Student: The target is the Fic-like C-terminal domain-containing protein with this sequence: MTPQATPQGTPQATQKNVTNKITALLEYCIEPRSRVEIQEFMGLKDREYFRLEILNPLIREGKLLLTIPEKPTSPNQKYYSYLKDPNHV

The starting binder is this nanobody: EVKLVESGGGLVQPGGSLRLSCAASGFTFSVYEMGWYRQTPGKQRDLVADIVGDADTMYGDSVKGRFTISRDNTKNTVYLQMNSLKPEDTAVYYCARLAVPYIDEYDYWGQGTQVTVSS

The predicted pose of the binder on its target:
Amino acid sequence: MTPQATPQGTPQATQKNVTNKITALLEYCIEPRSRVEIQEFMGLKDREYFRLEILNPLIREGKLLLTIPEKPTSPNQKYYSYLKDPNHV
Amino acid sequence: EVKLVESGGGLVQPGGSLRLSCAASGFTFSVYEMGWYRQTPGKQRDLVADIVGDADTMYGDSVKGRFTISRDNTKNTVYLQMNSLKPEDTAVYYCARLAVPYIDEYDYWGQGTQVTVSS
């Protein structure tokens, strides 16, 4: 008698949805985007969550890059995806 | 060398007002995002308000319409005006300098000032 495994809903669906949104964000940012534009793209009203869980981690992981890296606090700062660089591995 | 020093806390009756101040030194104040957080015993710190630039403000839902964050870059000071205070606002209030990812790994926190709202 073969044991049967029933597929369970659905941590995998939740991970896929989060992964898809981040992937879409990185494609959206192939053109440089402002912080406000990125937050609006993600549909996140909670600025603290956006800062701590989305924006800052992506910058620290090197997936979002700064257009003015020599002045990280610049009011003219925009962010672009590492996917824009053809050598991004 | 970074210092954030909160003041203005105290005991106040429900419906009263307090103004908190946070004096900052040791960094270029005008380019940093600043915030006020609060913590009650046994709970995590909650965002009360933050300010980006001179006037881009955001508030926690429980304080909207009652609290106002502002800053004065000539005095290196951030403020929290607290009106219509409720017992639920009783907490230690912390000033914070929000991390800039290329420069800072962590947010920087002051020592806190106690606000107590009680009859």

Where do they meet?

Tutor: Every structure and binding effect here is inferred by computation, not observed. Numbering runs sequentially along each chain, without an antibody scheme. The site combines arginine-rich helices with a loop running from Pro69 to Pro75. Binder Glu33 forms a salt bridge with target Arg35, Asp50 and Asp56 do so with Arg47, and Asp107 with Arg51. The binder's CDR3 loop also covers target Ile59, Arg60, Leu66, Pro69 and Pro72.

Student: What does Val52Ile in CDR2 do?

Tutor: This mutant is expected to be a stronger binder than the start and becomes the reference, the design we build on and compare against. Valine only grazes target Arg47, while isoleucine rests against it. The extra carbon probably fills a small gap.

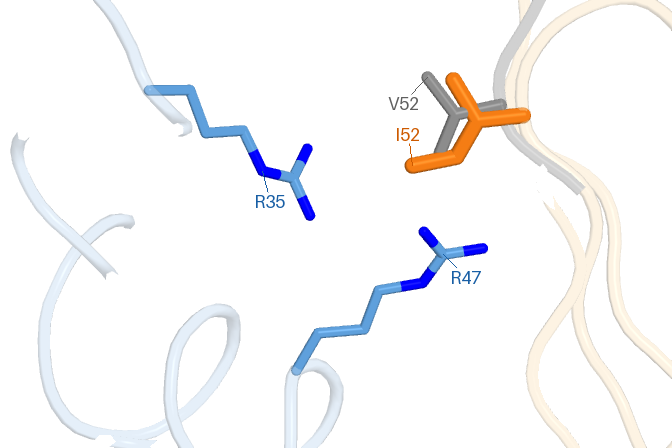
Val52Ile beside target Arg35 and Arg47, with the old side chain gray, the new one orange and target residues blue. Throughout, dashed lines are the polar contacts of just the one model drawn; a bond that most other predictions lack is treated as absent in the text.

Student: And Ile51Trp+Asp107Tyr, in CDR2 and CDR3?

Tutor: A far weaker binder is expected. Ile51 has no stable target contact, while tyrosine lacks the charge Asp107 offers target Arg51. The mutant cannot be placed reliably, so its contacts are unknown and neither mutation can be singled out.

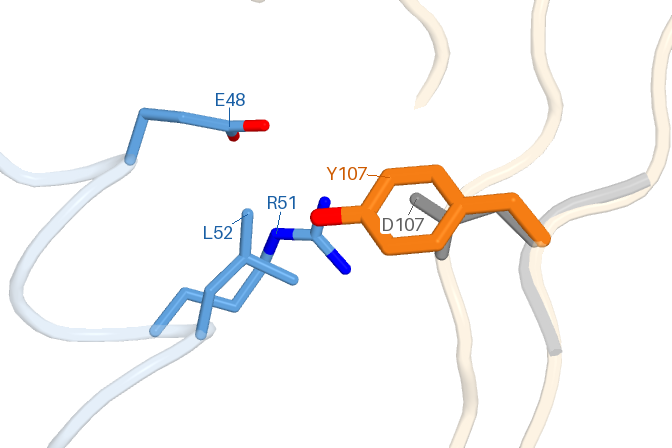
Asp107Tyr laid onto the reference pose, near target Glu48, Arg51 and Leu52.

Student: What about Val31Asn in CDR1?

Tutor: It is expected to be a far stronger binder and is the new reference. Valine brushes target Thr73, whereas asparagine sits against Pro72. Binder Ser30 and Pro101 gain backbone hydrogen bonds to target Thr73 and Arg60 respectively, and Ile52 meets target Arg35. The benefit may come from better seating across the site.

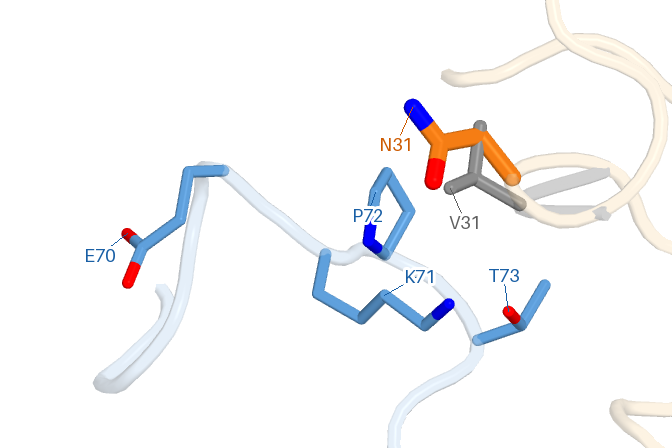
Val31Asn beside target Glu70 to Thr73, with the old binder laid onto the new pose.

Student: How does Tyr32Phe+Asp104Gln fare?

Tutor: We expect a weaker binder. Either ring at CDR1 position 32 just skims target Thr73. In CDR3, Gln104 loses aspartate's backbone hydrogen bond to target Arg60, and Pro101 and Glu105 lose theirs. That probably outweighs some added packing elsewhere.

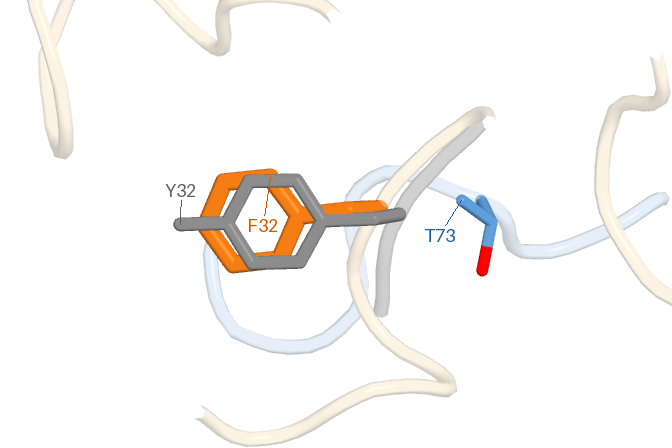
Tyr32Phe next to target Thr73.

Student: And Gly53His+Pro101Gln?

Tutor: This pair is expected to give a much weaker binder. His53 in CDR2 reaches target Pro75. Gln101 in CDR3 keeps target Asn56 and Ile59 and hydrogen-bonds to Tyr79, but loses Arg60, and the pose shifts. The new contacts apparently cannot compensate.

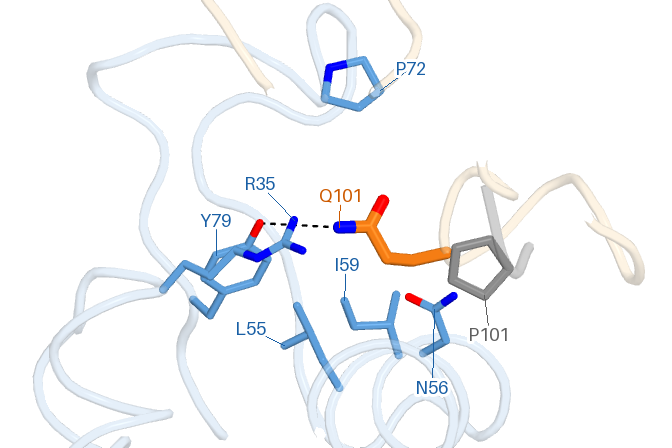
Pro101Gln near target Asn56, Ile59 and Tyr79, with the old binder laid onto the new pose.

Student: What happens with Gly53Asn+Met58Gly, both in CDR2?

Tutor: The mutant is expected to be a stronger binder, so both mutations join the reference. Glycine hardly reaches target Thr73, but Asn53 hydrogen-bonds to its backbone. Gly58 gives up methionine's packing on target Arg47, which also loses Ile52 and a backbone bond from Asp56. Meanwhile, binder Asp50 no longer lies near the like-charged target Glu48. The new bond and reduced repulsion may both help, but neither mutation is isolated.

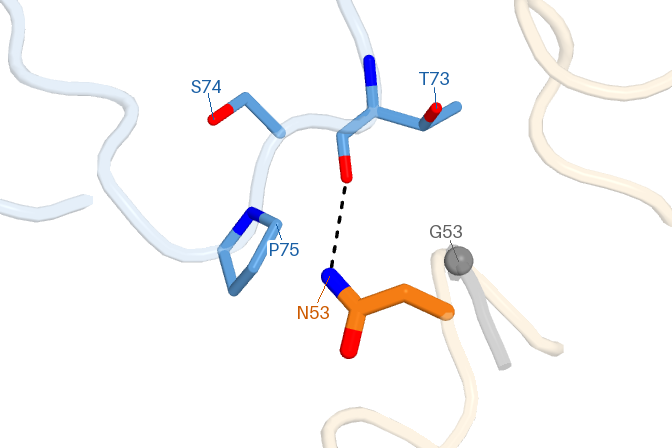
Gly53Asn beside target Thr73, Ser74 and Pro75.

Student: What about Ser30Tyr in CDR1?

Tutor: Predicted binding is about the same, so the reference stays. Serine's hydrogen bond to target Lys71 disappears, while the backbone bond to Thr73 survives. The Lys71 bond seems dispensable.

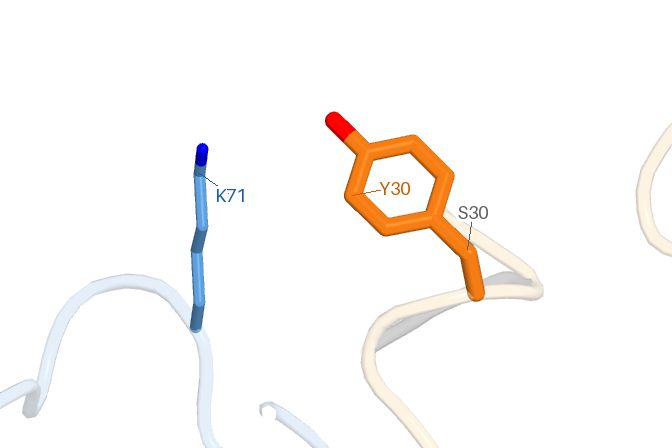
Ser30Tyr next to target Lys71.

Student: And Thr57Lys in CDR2?

Tutor: A comparable binder is expected, and threonine stays. Both residues only brush target Arg47, so the added positive charge probably has little to repel.

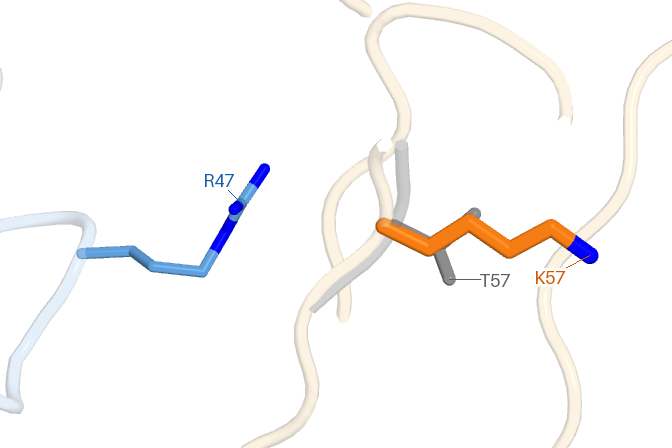
Thr57Lys next to target Arg47.

Student: How about Tyr32Trp+Pro101Leu?

Tutor: That is expected to be a far weaker binder. Trp32, like tyrosine, scarcely meets target Thr73. Leu101 leaves target Asn56, Ile59 and Arg60 for Leu66 and Pro72, which binder Tyr102 and Val100 no longer cover. CDR3 seems to rearrange unfavorably, despite new backbone bonds from its Ala99.

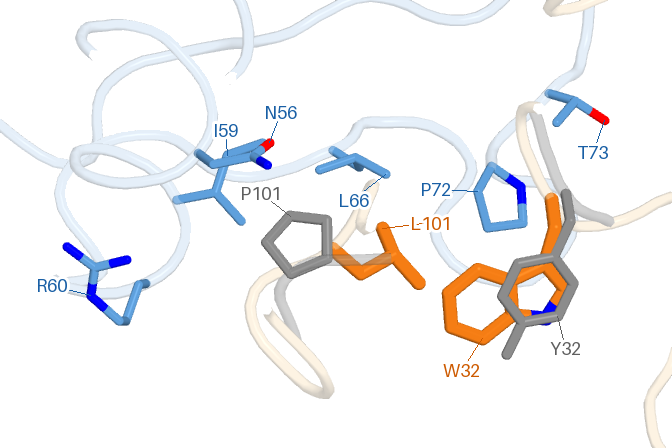
Tyr32Trp+Pro101Leu with target Asn56, Ile59, Arg60, Leu66, Pro72 and Thr73.

Student: What does Thr57Ile do?

Tutor: Expected binding is essentially unchanged, and the reference stands. Isoleucine grazes target Arg47 as threonine does, suggesting a tolerant position at the interface's edge.

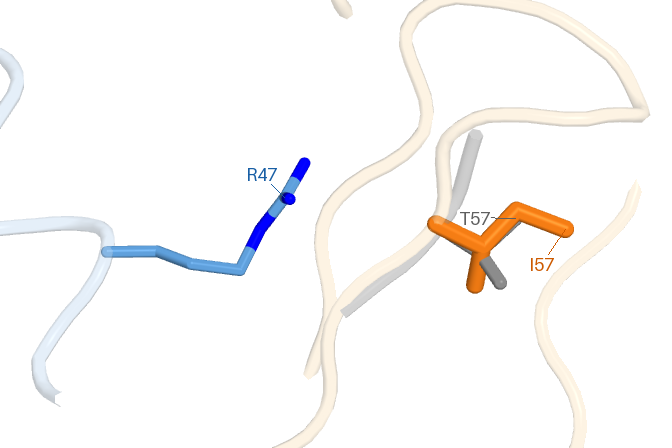
Thr57Ile next to target Arg47.

Student: And Asp107Ile?

Tutor: It is expected to be a weaker binder. Aspartate sits near the negative target Glu48 but pairs with Arg51, whereas isoleucine holds no lasting contact. Binder Glu33 picks up Arg51, yet three CDR3 backbone bonds to target Arg60 vanish. Asp107's salt bridge may help position the loop, making the nearby repulsion worth bearing.

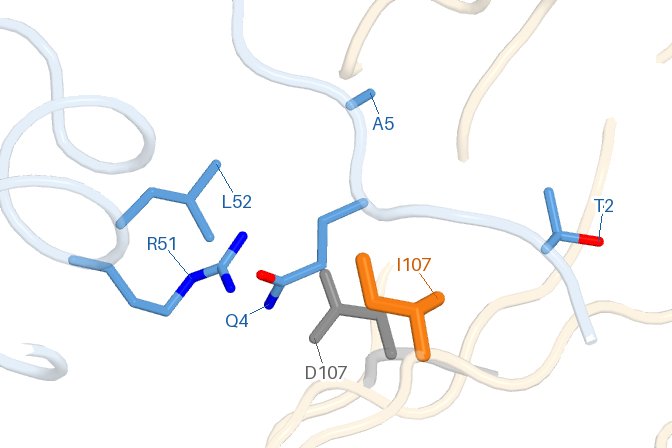
Asp107Ile with target Thr2, Gln4, Ala5, Arg51 and Leu52.

Student: What about Tyr102Ile+Asp104Asn, both in CDR3?

Tutor: The expectation is a weaker binder. Isoleucine keeps the packing on target Leu66 and Pro69 but loses tyrosine's hydrogen bond to the Pro69 backbone. Binder positions 104 and 101 also lose their backbone bonds to target Arg60. Either mutation could be responsible.

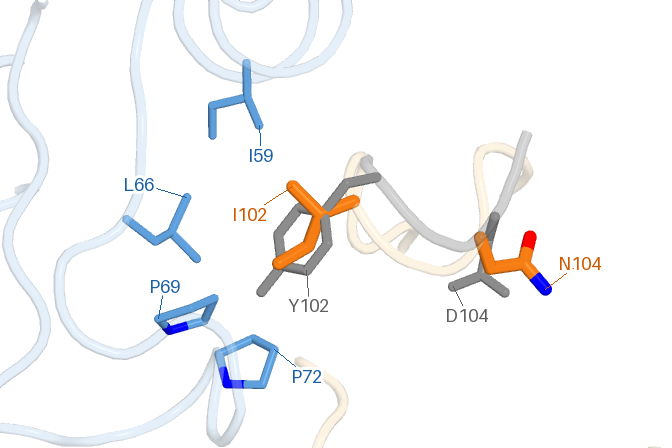
Tyr102Ile+Asp104Asn with target Ile59, Leu66, Pro69 and Pro72.

Student: And Pro101Leu by itself?

Tutor: Even alone, it is expected to make a far weaker binder. Proline fits against target Asn56, Ile59 and Arg60, while leucine retains only Asn56. The backbone bonds to Arg60 from binder positions 101, 104 and 105 all go. Proline's compact, rigid ring probably both fits the helix and shapes CDR3, consistent with the earlier pairs that replace it.

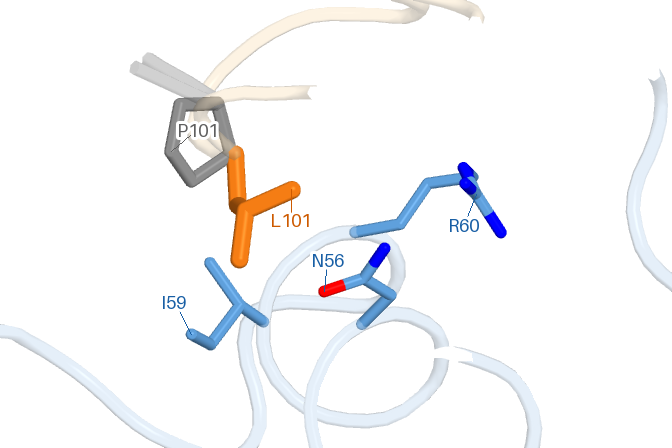
Pro101Leu beside target Asn56, Ile59 and Arg60.

Student: How does Thr57Ala+Asp107Trp compare?

Tutor: It should be a weaker binder, by prediction. Ala57 remains marginal at target Arg47. Trp107 trades the salt bridge to target Arg51 for contact with Gln4. Binder Pro101 and Asp104 lose their backbone bonds to target Arg60, though Glu105 gains a salt bridge there. This resembles Asp107Ile, but the two mutations are not separated.

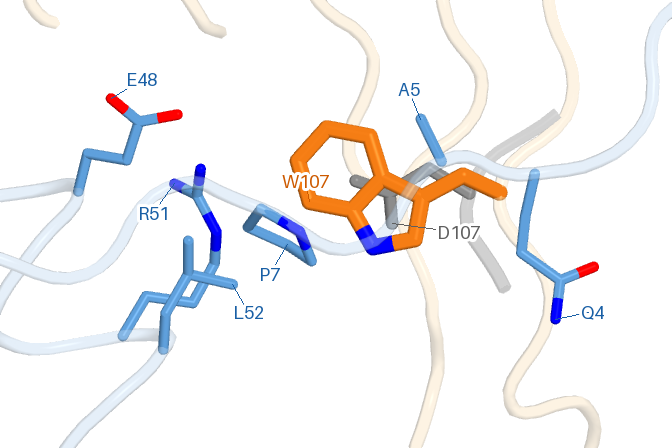
Asp107Trp near target Gln4, Glu48 and Arg51, with the old binder laid onto the new pose.

Student: What happens with Tyr102Val+Asp104Tyr?

Tutor: This pair is expected to make a weaker binder. The smaller Val102 still reaches target Leu66 but gives up tyrosine's packing and hydrogen bond at Pro69. Tyr104 lacks aspartate's backbone bond to target Arg60, and binder Pro101 loses its hold on that arginine too. Both mutations may contribute.

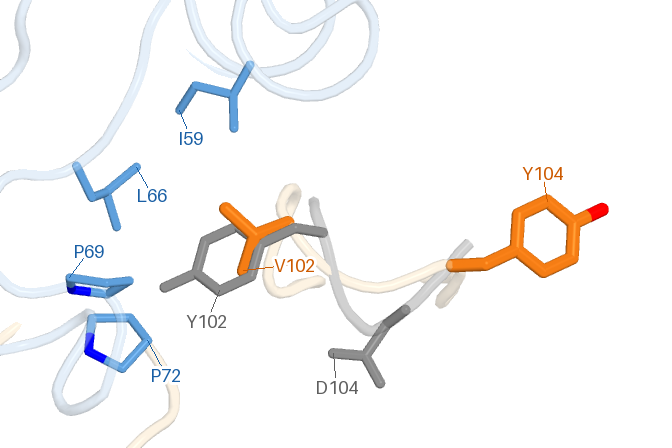
Tyr102Val+Asp104Tyr with target Ile59, Leu66, Pro69 and Pro72.

Student: What about Asp50Glu in CDR2?

Tutor: A weaker binder is expected. Glutamate keeps the salt bridge to target Arg47 and adds packing against it, so the contacts do not explain the decline.

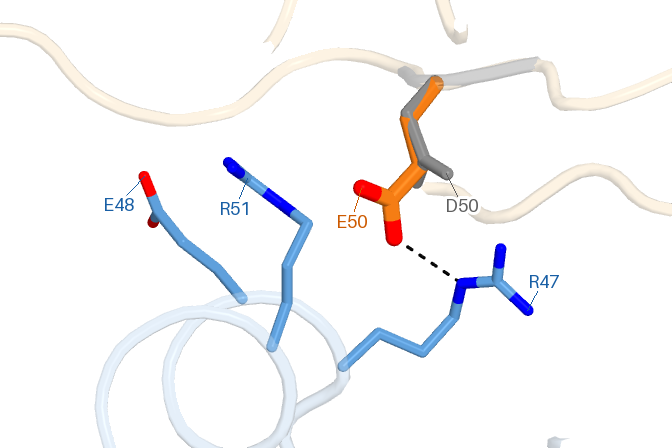
Asp50Glu near target Arg47, Glu48 and Arg51, with the old binder laid onto the new pose.

Student: And Thr57Ile+Ile103Arg?

Tutor: This mutant is expected to be a weaker binder. Thr57Ile alone is predicted to be neutral, which points to Ile103Arg in CDR3. Ile103 has no persistent contact, and arginine merely skims target Pro69, Glu70 and Pro72. Binder Asp104 loses its backbone bond to target Arg60, but hydrogen bonds appear elsewhere, leaving the cause uncertain.

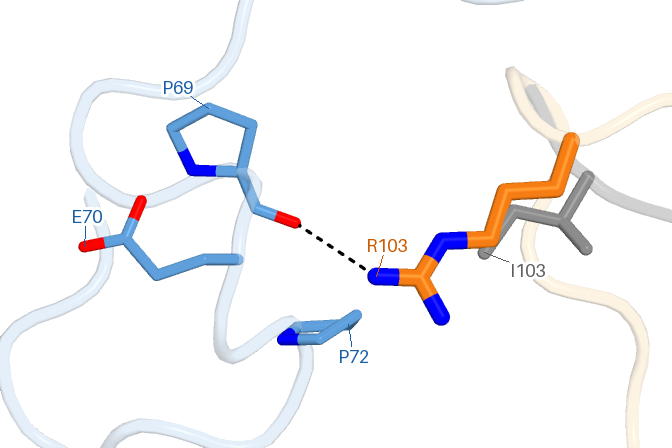
Ile103Arg beside target Pro69, Glu70 and Pro72.

Student: Which design comes out best overall?

Tutor: Val31Asn+Val52Ile+Gly53Asn+Met58Gly, which is expected to be a far stronger binder than the start and has a confidently modelled interface. Its sequence is: EVKLVESGGGLVQPGGSLRLSCAASGFTFSNYEMGWYRQTPGKQRDLVADIINDADTGYGDSVKGRFTISRDNTKNTVYLQMNSLKPEDTAVYYCARLAVPYIDEYDYWGQGTQVTVSS

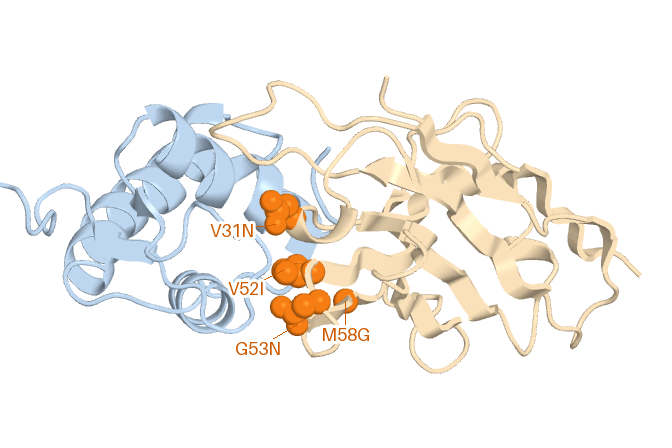
The final complex, with the target pale blue, the binder pale orange and side chains that differ from the start as orange spheres.

Student: So what does this target want from a binder?

Tutor: The predictions favor acidic side chains facing its arginines: binder Glu33 at target Arg35, Asp50 and Asp56 at Arg47, and Asp107 at Arg51. In CDR3, they favor rigid Pro101 against the helix, Tyr102 on target Leu66 and Pro69, and a loop shape that lets positions 101, 104 and 105 make backbone bonds to target Arg60. Along the target's Pro72 and Thr73, they favor small polar Asn31, hydrophobic Ile52, and Asn53 in combination with Gly58.

Binder positions 30 and 57 tolerate the single mutations tried. The predictions argue against replacing Pro101, swapping Asp107 for a hydrophobic residue, lengthening Asp50 or putting arginine at 103, and against each pair that alters Asp104.